# Side-chain requirements of a minibinder against TrkA

The target, Trk system potassium uptake protein TrkA from Halobacteria, is represented by this sequence: MSHNYTESADDESTTEPGGADYYVLGGGVLGVAVARRLREREHTAVVVDDTVSTADVPVVDAAPTDTDALRDAGLSAASTAIVATCSDERNLLVAQLIRARFDGLRVVVLANADGRVGVFADAGHEPVCVTSAISDAVAEHV

The starting design is a 63-residue, three-helix minibinder: SKRELIDEYARAFKEVVKKFGYSDEEAERRAEKLRRLFLRMIDTTTEETLRSLIRSAEAILAR

The two are predicted to dock like this:
């Protein structure tokens, strides 16, 4: 029961097709892995990438910069966008586009280079440092 | 030059923000912020990357 309007409230045809709480913008190995981990933790998550087609996570076939396609895919109703392309410069563009087009959306930005974490933080984004996370994990496994 | 490309990129981004419905003044503020952030990265970015970003912004404008 998704709404209290079965008889007298919102559209009771309430459905969940196409929507997700998390949109991972960028479908390289890291972006897909992030989406998979979110789904393993019982979150709804999709990947947005126009160069990737994978069977183990849902993919929206669109460029991460295509804000019209992001809106059509339901990003306006999501809780979080995770910007996860392999280019920090593109991640900054995407994050700025999302901030301009989608009010109230939490944006997490992956910083692939250590020196870029401060740039994203000063831009007002919530950065995650990829190189620190990966290097720590590798060092722990050796 | 990379500085000229950053300026071009900021101009294209301003037009994208205006296409989203922002006033000229608000779009200018957002574009100036983007320009300053890229100036901080100028030594570690490339002309090829900047041209790619400009193309991305122009593709949005062409829609």

The target site is largely helical, with nonpolar Leu92, Leu93, Leu97, Ala100, Val119 and Ala123 bordered by charged residues, including Asp66, Glu89, Arg90 and Arg116. Below, residues numbered up to 63 belong to the binder, and higher numbers to the target. All structures are modeled, and their implications for binding are computed estimates that no experiment has tested.

## Helix 1 and the flanking loops

The first variant combines Y22K, T49K and E58K, and predicted affinity is essentially unchanged. In the binder's first loop, Lys22 trades tyrosine's packing and backbone hydrogen bond with target Ala100 for a salt bridge to Asp103. On helix 3, Lys49 adds a salt bridge to Glu89, while position 58 makes no lasting contact. Gains and losses may cancel, and the starting design remains the running best.

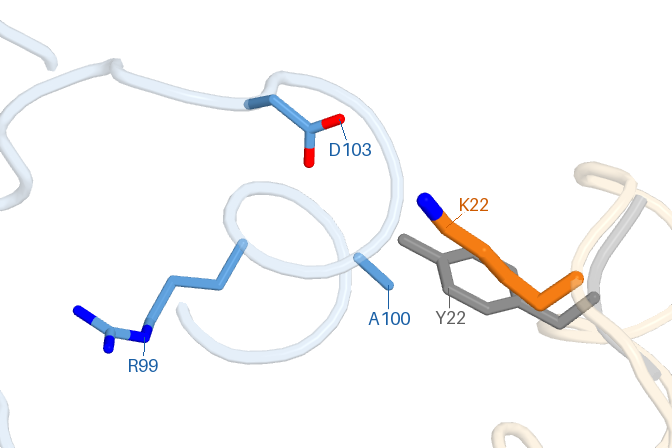
Y22K is shown with the old side chain in gray, the new in orange, and target Arg99, Ala100 and Asp103 in blue. The close-ups each come from a single predicted structure, whose polar contacts are dashed; the text goes by what most predictions agree on, which may be fewer bonds.

F20S, in helix 1, is predicted to impair binding severely. Phe20 rests against target Thr67, Leu97, Ala100 and Arg101, and with serine the binder cannot be placed reliably. A small hydroxyl side chain probably cannot cover this broad patch.

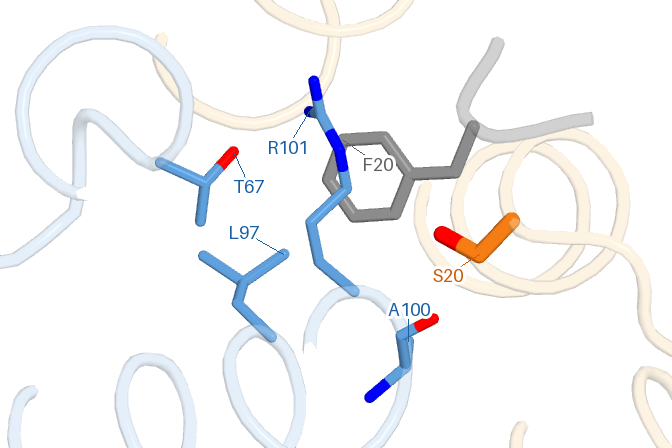
F20S is shown beside target Thr67, Leu97, Ala100 and Arg101.

Pairing E58K with R63Q is expected to enhance affinity, and this variant becomes the running best. Terminal Gln63 replaces arginine's salt bridges to target Asp66 and Asp68 with a hydrogen bond to Asp66, while Lys58 has no stable partner. These contacts do not explain the gain, which belongs to the pair.

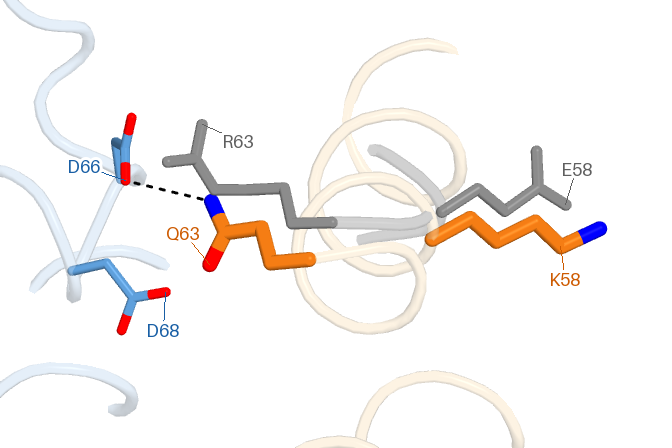
R63Q and E58K appear with target Asp66 and Asp68.

With F13K, R30K and L53K, one in each helix, predicted affinity is far lower. No dependable binding geometry emerges. Arg30 only grazes the target, but Phe13 and Leu53 both cover target Leu93, so forcing charge onto nonpolar surface is a plausible cause.

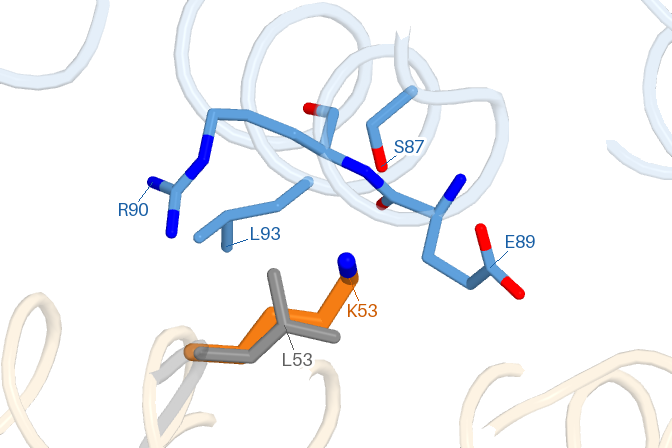
L53K is overlaid on the earlier pose beside target Glu89, Arg90 and Leu93.

Y22K alone is expected to reduce affinity. Lysine again reaches target Asp103 at the expense of the Ala100 contacts, suggesting that this salt bridge is worth less than tyrosine's packing and hydrogen bond.

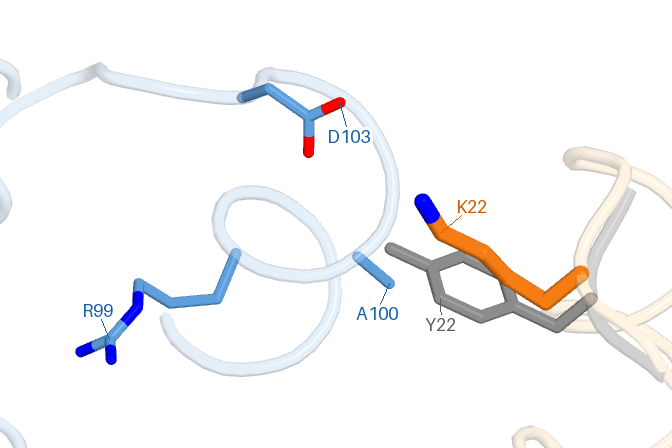
Y22K appears near target Arg99, Ala100 and Asp103.

Predicted affinity is lower with F13Y in helix 1. Both rings lie against target Leu93, Gln96 and Leu97, so the contacts offer no explanation, although burying the added hydroxyl may be costly.

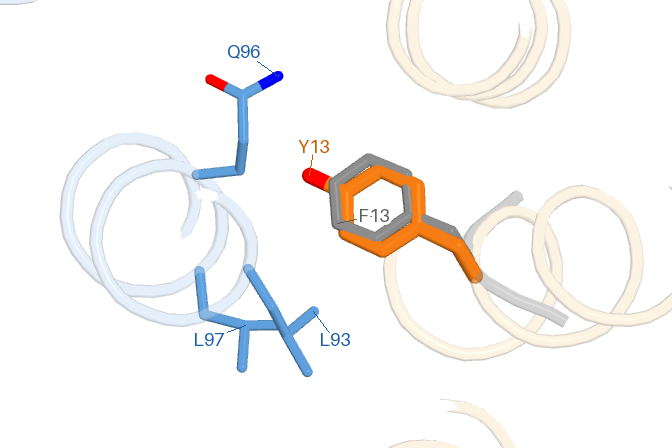
F13Y is drawn against target Leu93, Gln96 and Leu97.

## Contacts across the helical bundle

Together, F20D, L37Y and S52T are predicted to impair binding greatly. The complex has no reliable arrangement. Aspartate removes the Phe20 ring, which may suffice given the result with serine. Tyrosine could also crowd target Leu92, Val119 and Ala123, and threonine could disturb Ser52's hydrogen bond to Arg90.

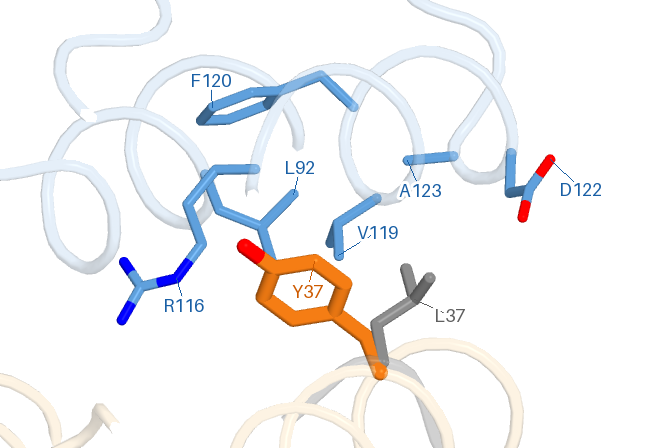
L37Y is superimposed on the earlier pose near target Leu92, Val119 and Ala123.

Combining Y22K with the reversion Q63R lowers predicted affinity. Lys22 again exchanges target Ala100 for Asp103, and Arg63 forms a salt bridge to Asp66 in place of glutamine's hydrogen bond. Since Y22K is unfavorable alone, the reversion's contribution is unresolved.

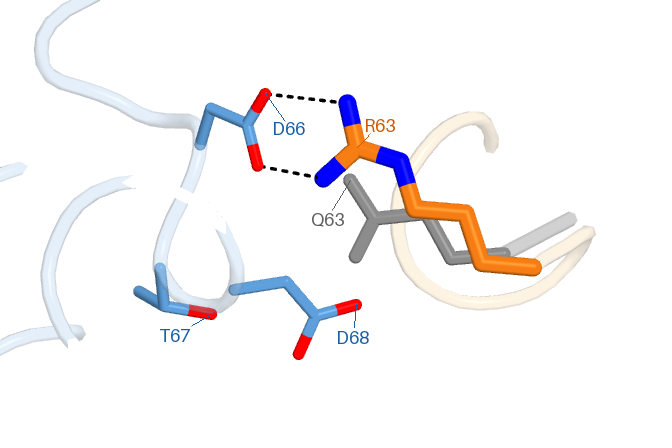
Q63R is shown with target Asp66, Thr67 and Asp68.

The variant carrying F13R, K33T and F38Y is expected to reduce affinity sharply. Its placement on the target is uncertain. In the running best, helix 2 sets Lys33 against target Ala123 and Phe38 against Glu89 and Leu92. Making both phenylalanine positions more polar may spoil their packing, though no mutation is isolated.

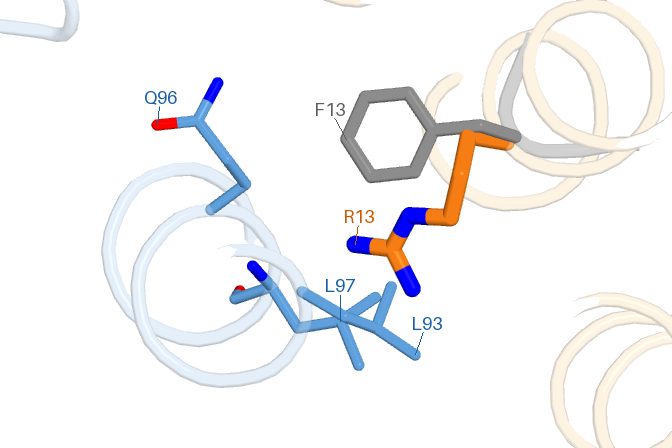
F13R is laid onto the earlier pose beside target Leu93, Gln96 and Leu97.

M41D, in helix 2, gives a much lower predicted affinity. Met41 lies along target Arg116 and Val119, whereas the aspartate variant has no well-defined binding mode. Despite the nearby positive charge, a short carboxylate apparently cannot replace a long nonpolar chain.

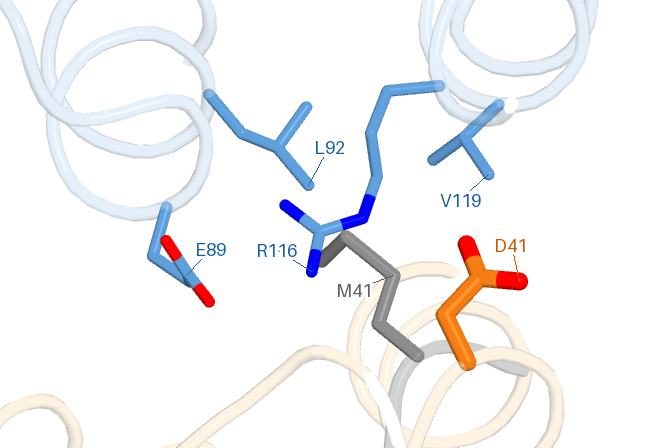
M41D is overlaid on the earlier pose among target Glu89, Leu92, Arg116 and Val119.

On helix 3, L53Y is predicted to impair binding substantially. Tyrosine keeps leucine's contacts with target Glu89, Arg90 and Leu93 and adds a hydrogen bond to the Arg90 backbone. However, binder Leu34 separates from Leu92, Leu37 leaves Val119, and Thr45 loses its hydrogen bond to Glu89. The larger ring may wedge the surfaces apart.

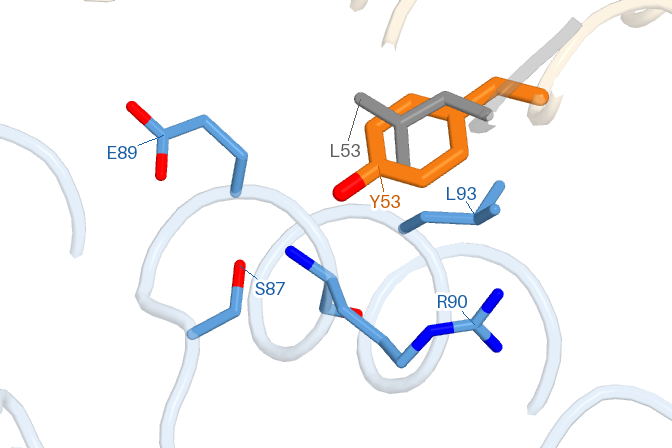
L53Y appears against target Glu89, Arg90 and Leu93.

## The face of helix 2

Predicted affinity is higher with K33Q, which joins E58K and R63Q in the running best. Where lysine leans on target Ala123, glutamine hydrogen-bonds to Gln96. A neutral amide, able both to donate and to accept hydrogen bonds, may suit this polar neighbor better.

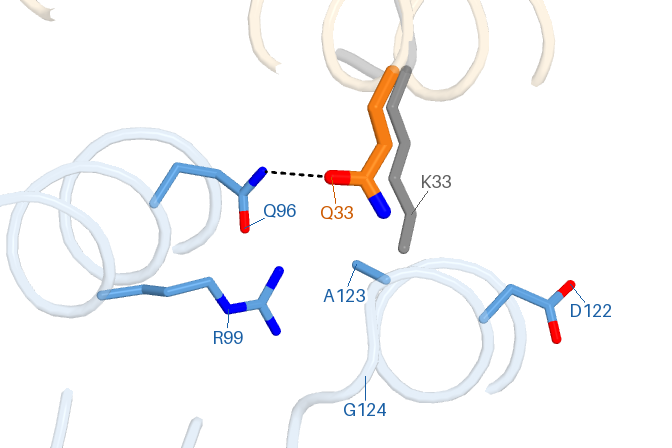
K33Q is drawn with target Gln96, Arg99 and Ala123.

L37I with T44I is expected to reduce affinity greatly. No trustworthy complex results. Thr44 hydrogen-bonds to target Arg116 through both backbone and side chain, and isoleucine lacks the hydroxyl. Branching nearer the backbone may also fit poorly at position 37, but the effects cannot be separated.

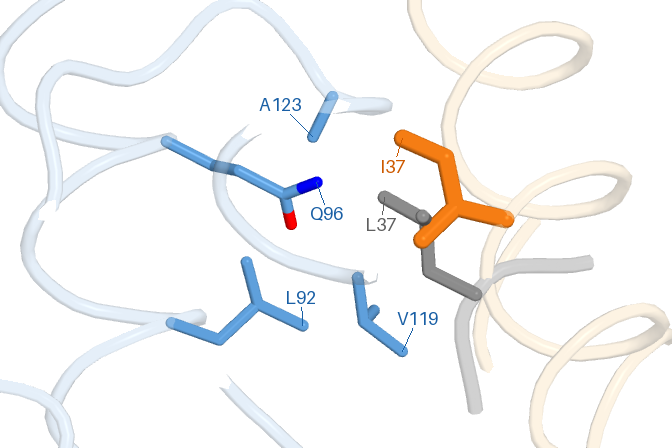
L37I is shown among target Leu92, Gln96, Val119 and Ala123.

L37V is predicted to impair binding. The shorter valine retains target Leu92 and Val119 but no longer reaches Ala123. Elsewhere, binder Arg30, Gln33 and Met41 gain contacts while Phe20, Leu34 and Leu53 lose some, suggesting a shift that only partly compensates.

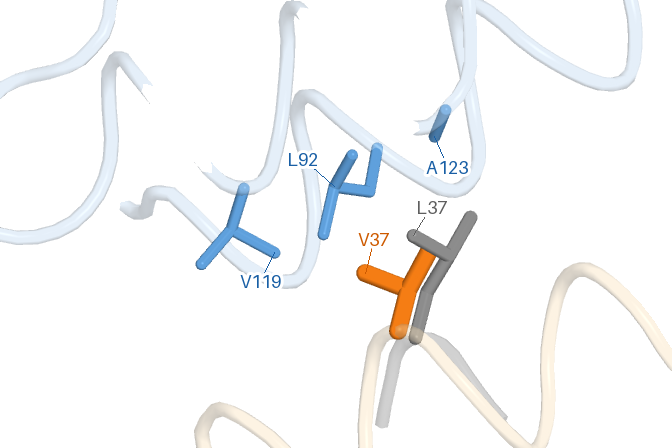
L37V appears beside target Leu92, Val119 and Ala123.

With L37M, predicted affinity is far lower. Methionine keeps leucine's partners and adds target Gln96, while binder Phe20 loses Thr67. These modest changes hardly explain so large a drop, but together with valine they suggest that leucine's particular shape matters.

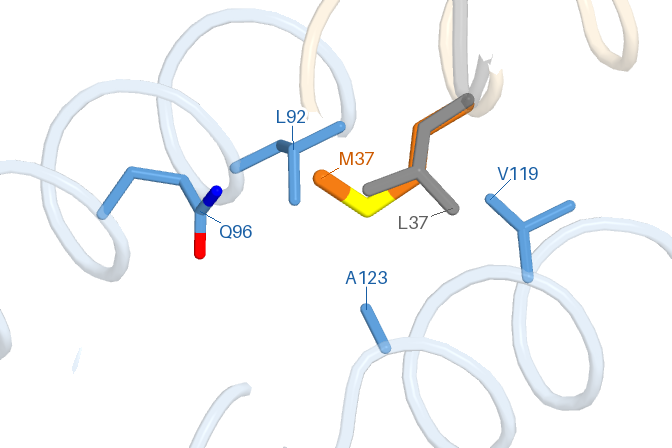
L37M is drawn with target Leu92, Gln96, Val119 and Ala123.

Introducing V16M, M41W and T44W is expected to reduce affinity markedly. The binder finds no convincing placement. Val16 in helix 1 only brushes target Leu97, so the likelier difficulty is fitting two bulky indoles near Arg116 while giving up the Thr44 hydroxyl.

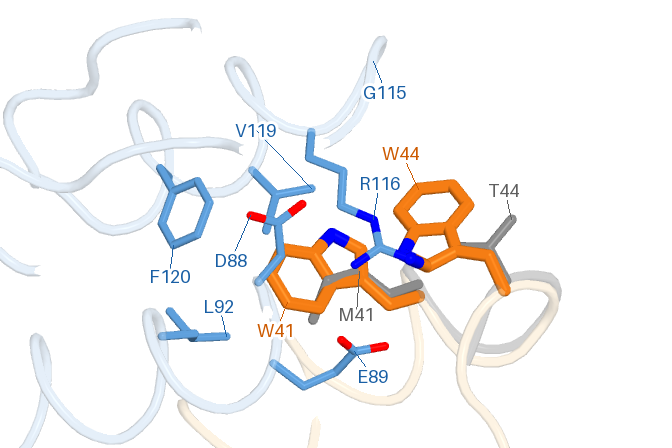
M41W and T44W are superimposed on the earlier pose near target Glu89, Leu92, Arg116 and Val119.

## Around target Arg90 and Leu93

S56L, in helix 3, is predicted to impair binding strongly. Leucine contacts target Arg90 and Leu93, but the hydrogen bonds from Ser56 and Ser52 to Arg90 disappear, as does some packing by Thr45 and Leu53. Its bulk may displace the arginine and disturb neighboring contacts.

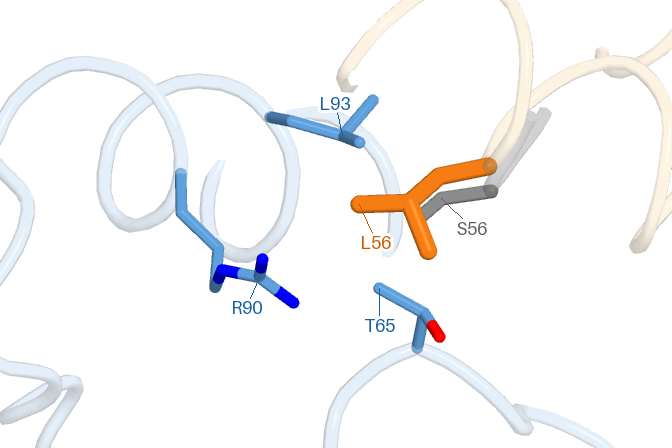
S56L is shown near target Thr65, Arg90 and Leu93.

The combination of Y9L, R11K and L34F is predicted to improve binding, and all three enter the running best. In helix 1, Leu9 gives up tyrosine's contact with target Leu93, and position 11 remains without a steady partner. On helix 2, Phe34 covers Leu93 and Gln96, whereas leucine touches Leu92. Binder Met41 shifts from Val119 to Glu89 and Leu92, Phe13 leaves Leu93, and Gln33 loses its hydrogen bond to Gln96. The new ring may fill the central patch better, although its effect is not isolated.

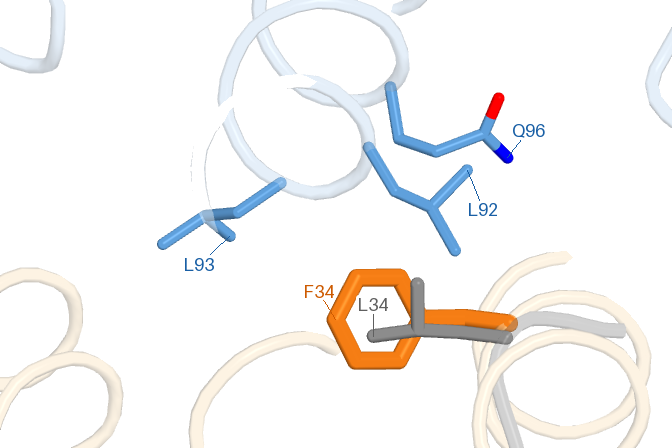
L34F appears against target Leu92, Leu93 and Gln96.

L53P leaves predicted affinity about the same, so the running best keeps leucine. Proline still meets target Glu89 and Leu93 but not Arg90, which also loses its hydrogen bonds to Ser52 and Ser56. New contacts, including Phe13 with Leu93 and Ile60 with Thr65, may compensate, though proline usually strains a helix. This suggests that lost hydrogen bonds alone do not explain S56L.

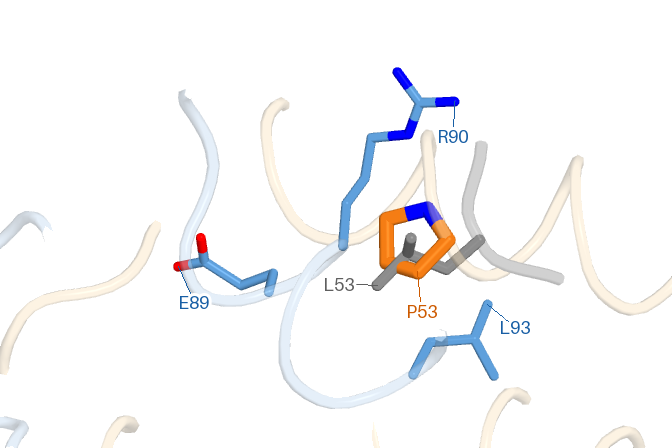
L53P is drawn beside target Glu89, Arg90 and Leu93.

## The assembled interface

The best design overall carries Y9L, R11K, K33Q, L34F, E58K and R63Q, and its predicted affinity is far higher than the starting design's.

Its sequence is: SKRELIDELAKAFKEVVKKFGYSDEEAERRAEQFRRLFLRMIDTTTEETLRSLIRSAKAILAQ

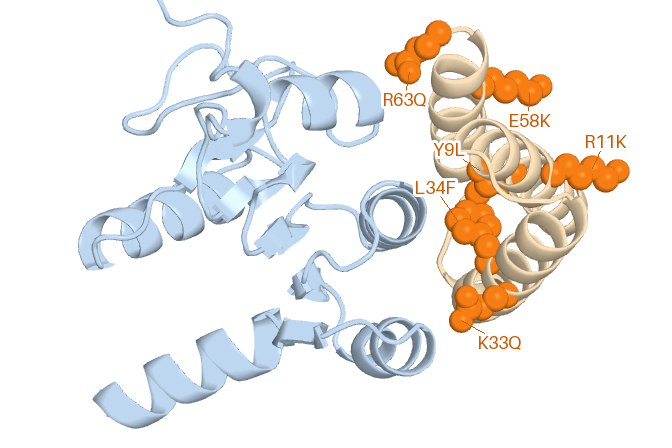
The final complex shows the target in pale blue and the binder in pale orange, with mutated side chains as orange spheres.

The predictions favor a closely fitted nonpolar face on the binder. Phe13 and Phe20 cover the surface around target Leu97, Tyr22 holds Ala100, Leu37 fits among Leu92, Val119 and Ala123, and Met41 extends to Arg116. Phe34 and Phe38 complete this face, although neither is tested alone.

At the margins, the favored design uses mostly neutral polar side chains: glutamine at 33, Thr44 at target Arg116, Thr45 at Glu89, serines 52 and 56 at Arg90, and Gln63 at Asp66. Of these, only positions 33 and 56 are varied singly. Binder Arg40, never mutated, supplies a salt bridge to Asp122.

The predictions disfavor polar or charged replacements at 13, 20 and 41, lysine at 22, even conservative changes at 37, and added bulk at 53 or 56. An extra modeled contact is no assurance of higher predicted affinity when the surrounding fit suffers.